The binder covered a largely helical patch on an archaeal DUF3368 domain-containing protein, where leucine, isoleucine and aromatic side chains lay beside a serine and a glutamate.

Target sequence: MIVLDSSPLIYLGKSNALFIIRELYRKALIPPLVYKEVVEVGRRKGFEDAEAVKNEIGGLLIVQHPHEEG

Starting nanobody: QVQLVESGGGLVQAGGSLRLSCAASGYISSSYVFGWFRQAPGKEREGVAAMLLSDGLTLYADSVKGRFTISRDKGKNTVYLQMDSLKPEDTATYYCAAFRPGGRSGPHRQWGQGTQVTVSS

In silico complex, binder last:
Amino acid sequence: MIVLDSSPLIYLGKSNALFIIRELYRKALIPPLVYKEVVEVGRRKGFEDAEAVKNEIGGLLIVQHPHEEG
Amino acid sequence: QVQLVESGGGLVQAGGSLRLSCAASGYISSSYVFGWFRQAPGKEREGVAAMLLSDGLTLYADSVKGRFTISRDKGKNTVYLQMDSLKPEDTATYYCAAFRPGGRSGPHRQWGQGTQVTVSS
Repeated sequence: MIVLDSSPLIYLGKSNALFIIRELYRKALIPPLVYKEVVEVGRRKGFEDAEAVKNEIGGLLIVQHPHEEG
Repeated sequence: QVQLVESGGGLVQAGGSLRLSCAASGYISSSYVFGWFRQAPGKEREGVAAMLLSDGLTLYADSVKGRFTISRDKGKNTVYLQMDSLKPEDTATYYCAAFRPGGRSGPHRQWGQGTQVTVSS
């Protein structure tokens, strides 16, 4: 399973190509900081790629949370 | 409408190289994604590499990273897969695919007929 950072994720979202992650890797991990940057900030700014990425969370894209909260 | 024809497959010894070509006919916009996939007997088809035409982003399966390179001739509708350091495990039918975003059932996909790659030890 691959870990994606912000740039590939944004490019895939802008190109309507997030589906290719499913075709190559089946699923991908997104660190919480990447999720915040791409999804939360991007949605506040109205970016359509942010919505595309948000729609894939929980299925194609898995946000990796800290193992221990504290 | 896109039609895809793969070529360049064959028999090669382990450690050798092959270059696959995927000739696309028809209209190709920058929204297309090209990919290479493979299927060995008794296994599910798996993705090998992909290229986004919009910005040239390339993606690879972990099993081929560092050995395979997807590329495109900028003046032609041809996508290549350079396969180096081939292993017997790379033996499969290799398919070129073109993906266009859209459709309520997901992206529209076009597949080639496939080309056989056999890597002998």

Residues are numbered sequentially along each chain, not by an antibody scheme. All structures and binding changes here were computed from modelled interfaces, and none was measured.

At the start, the nanobody's CDR2 loop lay across the target's Pro8, Tyr11, Leu12, Ser15, Ala17, Ile20 and Leu24. CDR1 and CDR3 met the target's Phe19 and Ile20, and CDR3 also reached its Glu23. Each step mutated the baseline, meaning the best design so far, and was compared with it.

The first step changed valine 33 to aspartate and leucine 59 to methionine, a pair predicted to harm binding. Val33 in CDR1 had rested on the target's Phe19 and Ile20, and Leu59 in CDR2 on its Leu12 and Leu24. The variant could not be placed with confidence. A charge against greasy side chains is the likelier culprit, but neither mutation was tested separately.

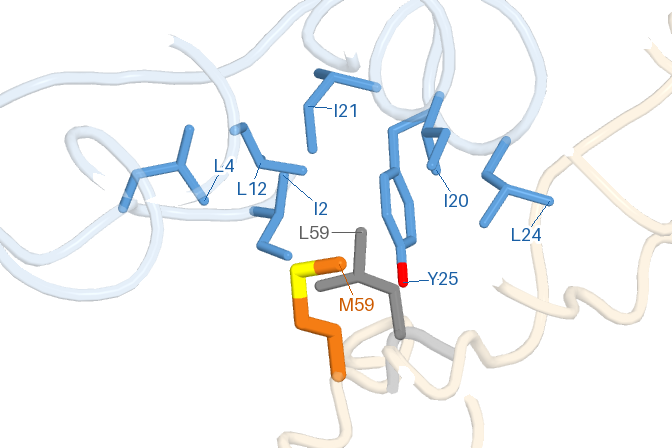
Leucine 59 to methionine, with the old side chain gray, the new one orange and target residues, including Leu12 and Leu24, blue. Each close-up shows one of several predicted models, with close polar atoms joined by dashes; the text counts only contacts that most of the models share.

The variant changing leucine 52 to isoleucine was predicted to bind about as tightly as the baseline. This CDR2 residue had touched the target's Leu12 and Ala17, and isoleucine kept only Leu12. Equal size and similar hydrophobicity apparently sufficed, but with no gain, leucine stayed.

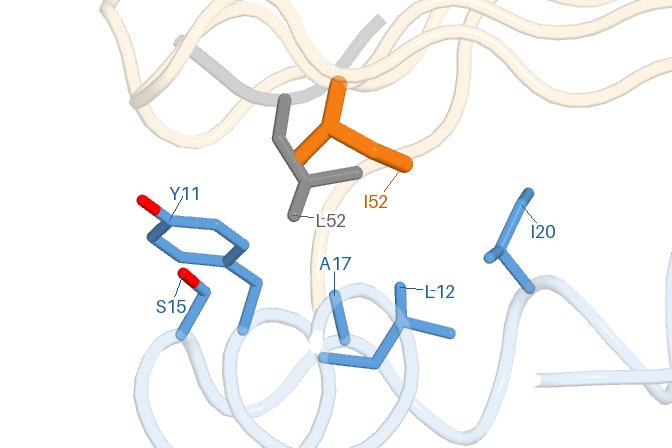
Leucine 52 to isoleucine, near the target's Leu12 and Ala17.

Per the model, arginine 109 to leucine probably lowered affinity sharply. Arg109 in CDR3 had formed a salt bridge with the target's Glu23, and without it no reliable pose emerged. Leucine can neither balance a carboxylate's charge nor hydrogen-bond to it, so the ion pair looked important.

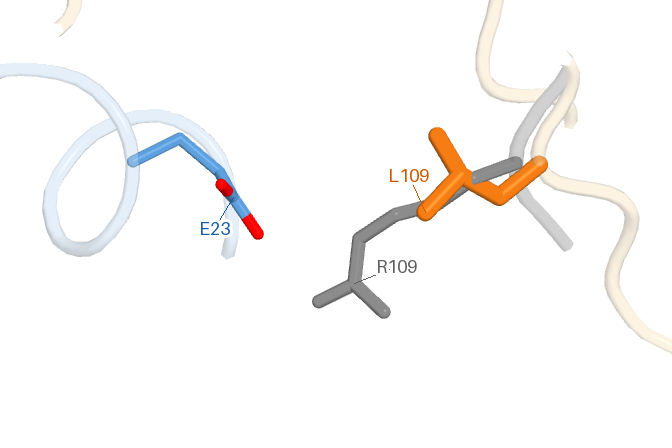
Arginine 109 to leucine, overlaid on the earlier pose beside the target's Glu23.

For predicted binding, proline 107 to leucine was inconsequential. Both versions of this CDR3 residue leaned on the target's Phe19, although the binder's Ser54 lost its hydrogen bond to the target's Ser15. One nonpolar contact seemed as good as the other, and the baseline stood.

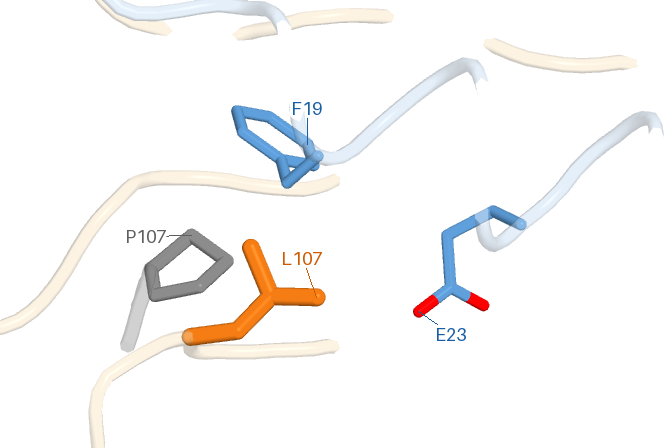
Proline 107 to leucine, with the target's Phe19 and Glu23.

With leucine 57 to glutamate and phenylalanine 99 to histidine, the nanobody was expected to bind far less tightly. Leu57 in CDR2 had covered the target's Pro8, Tyr11 and Leu12, while Phe99 in CDR3 spanned its Phe19, Ile20 and Glu23. The model found no dependable arrangement. Both mutations put polar groups on mostly nonpolar surface, and either could have been responsible.

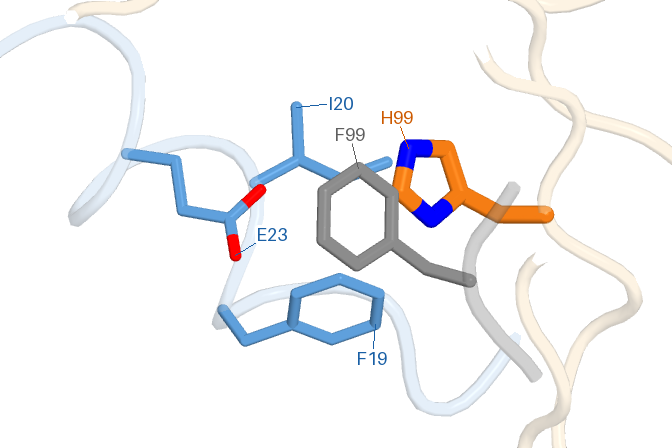
Phenylalanine 99 to histidine, near the target's Phe19, Ile20 and Glu23.

Changing leucine 52 to lysine and leucine 57 to lysine probably reduced affinity, according to the model. These leucines had shared the target's Leu12, and their replacement left the pose uncertain. Lysine has a long hydrocarbon stem, but its charged tip is costly to bury, which may explain the result.

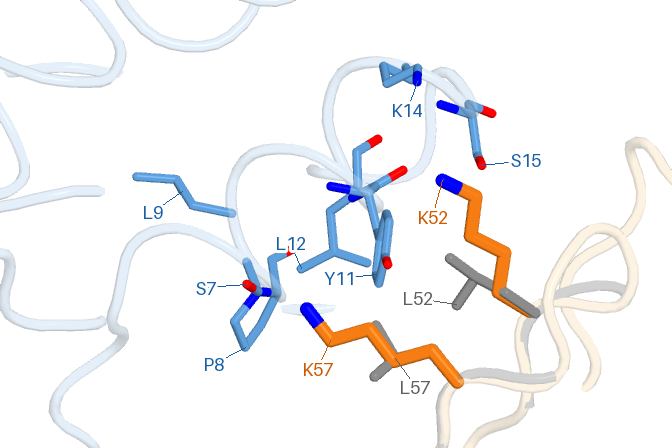
Leucine 52 to lysine and leucine 57 to lysine, overlaid on the earlier pose near the target's Pro8, Tyr11 and Leu12.

The next step, aspartate 55 to asparagine with glycine 102 to leucine, was predicted to benefit binding. In CDR2, Asp55 had lain against the target's Tyr11, whereas Asn55 hydrogen-bonded to its Ser15. Position 102 in CDR3 made no lasting contact either way. The neutral amide may have suited this edge better, or leucine may have restrained the loop, so the credit could not be divided. Both mutations entered the baseline.

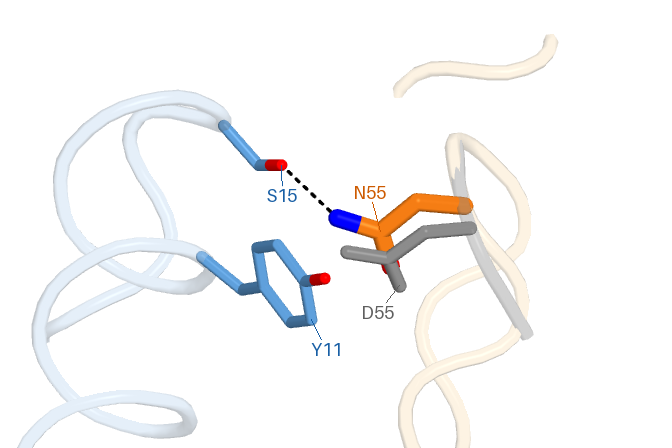
Aspartate 55 to asparagine, with the target's Tyr11 and Ser15.

Combining valine 33 to phenylalanine with phenylalanine 99 to proline gave a variant expected to bind much less tightly. The pose shifted. Phe33 kept the target's Ile20 but left Phe19 for Leu12 and Ala17, while Pro99 kept Phe19 but left Ile20 and Glu23 for Ser15, Asn16 and Ala17. The binder's Leu52 lost its original partners, and Ser54 its hydrogen bond. New contacts formed elsewhere, but apparently did not replace the earlier fit.

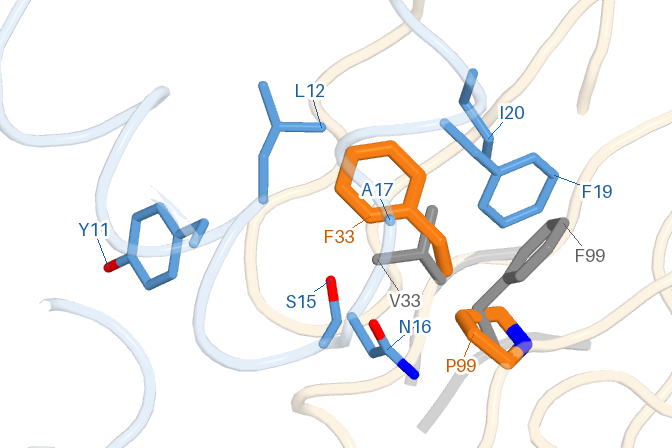
Valine 33 to phenylalanine and phenylalanine 99 to proline, with the old binder overlaid on the new pose near the target's Leu12, Ala17, Phe19 and Ile20.

In the model, leucine 52 to tyrosine with phenylalanine 99 to tyrosine probably lowered affinity greatly. No convincing pose replaced the packing of Leu52 on the target's Leu12 and Ala17 or of Phe99 on its Phe19, Ile20 and Glu23. Extra bulk at 52 or a buried hydroxyl at either site could account for this.

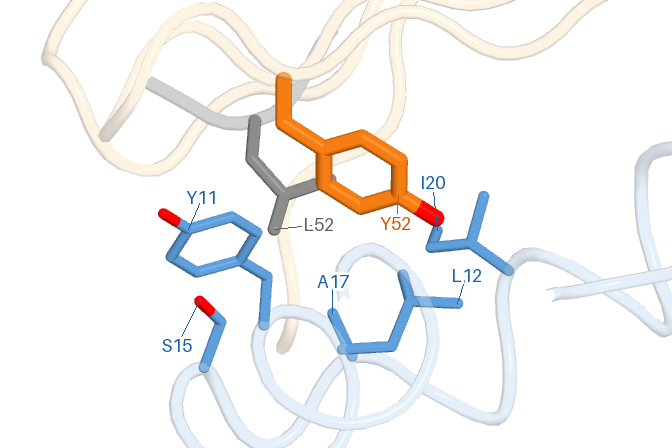
Leucine 52 to tyrosine, near the target's Leu12 and Ala17.

For binding to the target, asparagine 55 to tryptophan with proline 107 to leucine was computed to be harmful. Trp55 traded the hydrogen bond to the target's Ser15 for contact with Tyr11 and Lys14. Leu107 stayed on the target's Phe19, but the binder's Arg109 no longer packed against Glu23. Since Leu107 had been neutral on the earlier baseline, suspicion fell mainly on the bulky tryptophan.

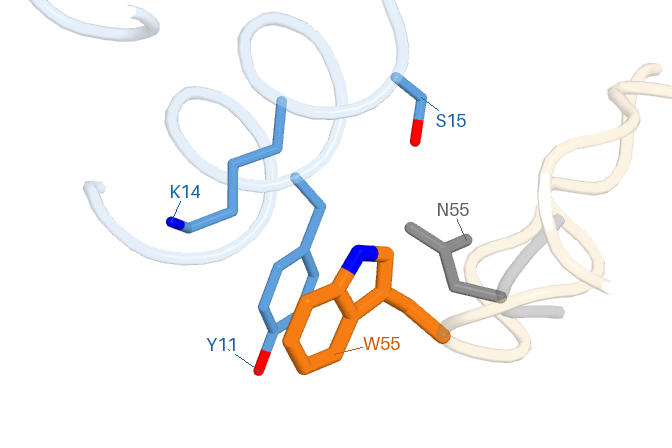
Asparagine 55 to tryptophan, with the target's Tyr11, Lys14 and Ser15.

Taken alone, phenylalanine 99 to tryptophan gave a variant predicted to bind less tightly than the baseline. The larger ring still touched the target's Phe19, Ile20 and Glu23, but other binder residues suffered: Val33 lost Phe19, Asn55 its bond to Ser15, and Arg109 its packing on Glu23. The indole may have propped the surfaces apart.

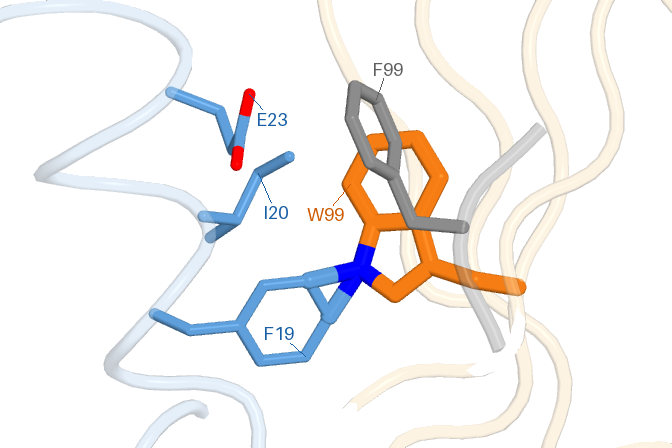
Phenylalanine 99 to tryptophan, against the target's Phe19, Ile20 and Glu23.

Per the model, threonine 58 to isoleucine probably left affinity unchanged. Despite sitting between two contacting CDR2 leucines, neither side chain engaged the target consistently, so added hydrophobicity had little to act on. The binder's Asn55 gained a contact with the target's Tyr11, but the mutation was not kept.

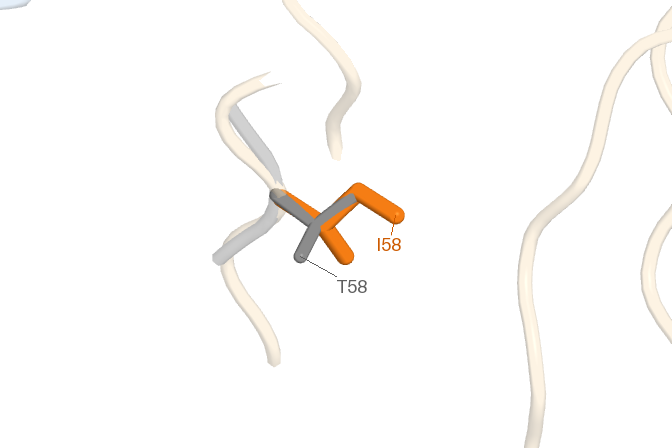
Threonine 58 to isoleucine, with no target residue close enough to draw.

Proline 107 to tyrosine was beneficial for predicted binding. Tyr107 kept proline's contact with the target's Phe19 and also packed against and hydrogen-bonded to its Glu23. A ring tipped with a hydroxyl plausibly suited this meeting of aromatic and acidic surface. The binder's Val33 lost Phe19, but its Gly103 gained a backbone hydrogen bond to the target's Asn16, and its Arg104 a salt bridge with Glu48. This design became the baseline.

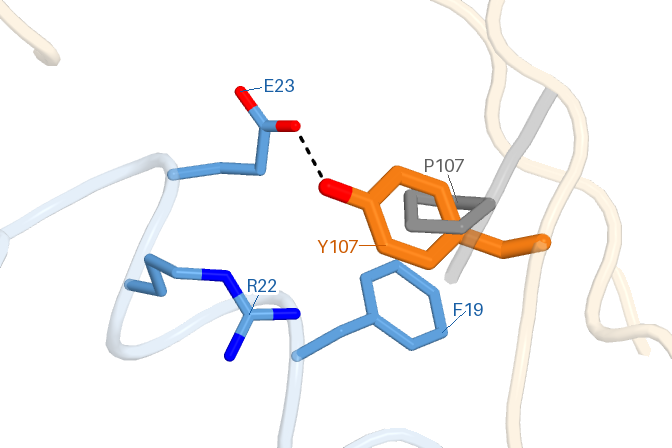
Proline 107 to tyrosine, with the target's Phe19, Arg22 and Glu23.

The variant changing alanine 50 to tyrosine was expected to bind far less tightly than the baseline. Ala50 in CDR2 had touched the target's Ile20, and tyrosine added Leu24 and Glu23, hydrogen-bonding to the latter. However, the binder's Leu59 lost Leu24, Phe99 lost Ile20, and Ser54 lost its bond to Ser15. The big ring seemed to win its contacts by displacing established ones.

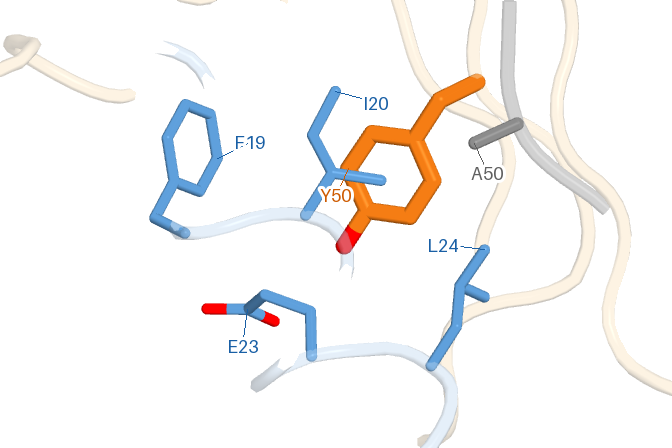
Alanine 50 to tyrosine, near the target's Ile20, Glu23 and Leu24.

Tried again with Tyr107 present, phenylalanine 99 to tryptophan probably lowered modelled affinity by a wide margin. Trp99 again kept phenylalanine's partners, while the binder's Ala50 lost the target's Ile20, Pro101 lost Phe19, and Tyr107 stopped packing on Glu23. Disturbed contacts on both backgrounds suggested that this site had no room for a larger ring.

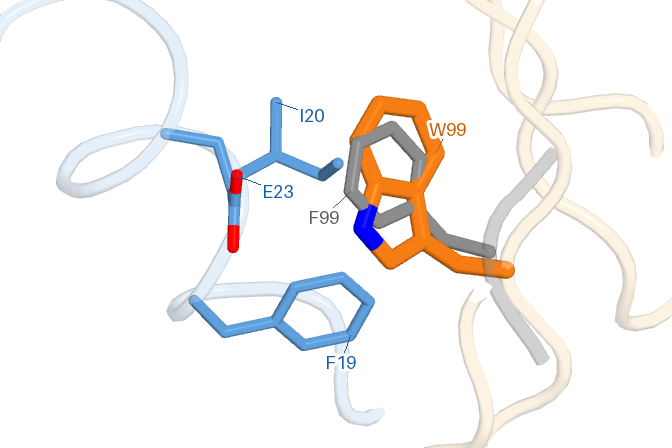
Phenylalanine 99 to tryptophan, beside the target's Phe19, Ile20 and Glu23.

For binding, tyrosine 107 to valine was predicted to be detrimental. Valine held on to the target's Phe19 but no longer reached Glu23. The binder's Val33 regained Phe19, while its Arg104 lost the salt bridge with Glu48. Like proline and leucine, valine apparently served only the nonpolar half of this site.

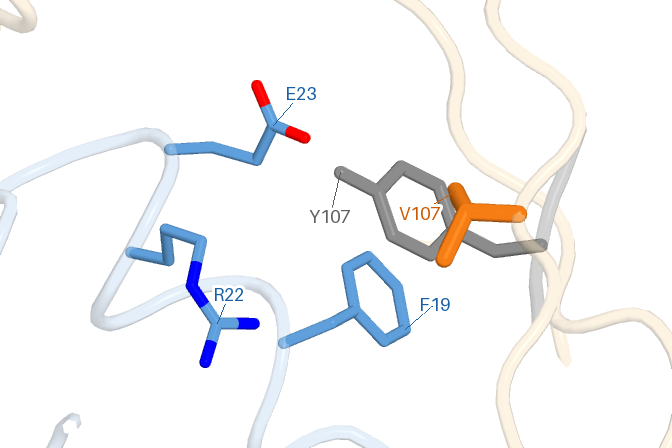
Tyrosine 107 to valine, with the target's Phe19, Arg22 and Glu23.

With arginine 104 to alanine and arginine 109 to asparagine, the nanobody was expected to bind much more weakly than the baseline. Both CDR3 salt bridges, to the target's Glu48 and Glu23 respectively, disappeared. Ala104 only grazed the target's Asn16, and Asn109 found no stable partner. The loss agreed with the earlier result at 109, but left the separate value of Arg104 unknown.

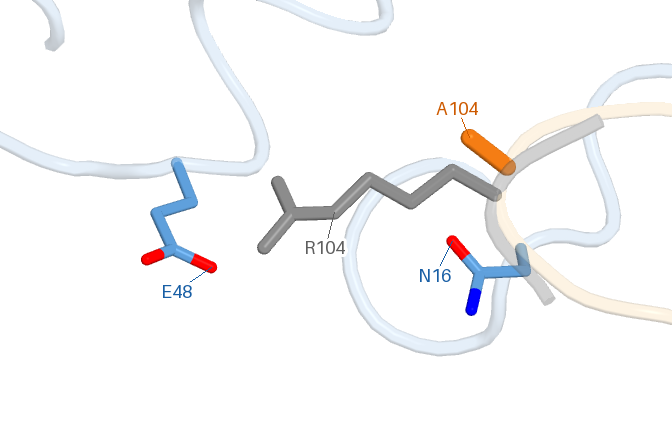
Arginine 104 to alanine, with the target's Asn16 and Glu48.

The best design therefore carried aspartate 55 to asparagine, glycine 102 to leucine and proline 107 to tyrosine. Its predicted binding was far better than at the start, with moderate confidence in the interface. Neither Asn55 nor Leu102 held a steady target contact in this model, so the contacts did not fully explain their contribution.

Final nanobody: QVQLVESGGGLVQAGGSLRLSCAASGYISSSYVFGWFRQAPGKEREGVAAMLLSNGLTLYADSVKGRFTISRDKGKNTVYLQMDSLKPEDTATYYCAAFRPLGRSGYHRQWGQGTQVTVSS

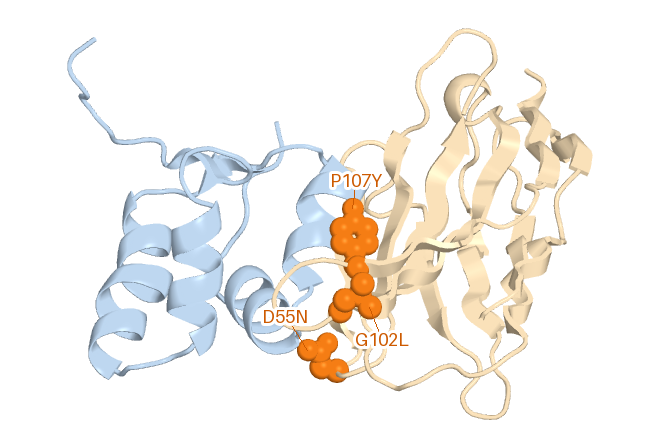
The final complex, with the target pale blue, the binder pale orange and side chains that differ from the start as orange spheres.

Overall, the predictions favored well-fitted hydrophobic side chains over the target's Leu12, Phe19, Ile20 and Leu24. On the binder, that meant phenylalanine at 99, a small residue at 50, and leucine or isoleucine at 52. Val33, Leu57 and Leu59 completed the patch, although they were changed only in pairs. Around it, the model favored polar partners: Arg109 and Tyr107 for the target's Glu23, with the tyrosine also covering Phe19. The binder's Arg104 at Glu48, Ser54 at Ser15 and backbone bonds to Asn16 and Tyr25 were present too, but not tested individually. The predictions argued against removing the charge at 109 or adding bulk at 50 or 99 and, less directly, against charges on the hydrophobic patch or tryptophan at 55.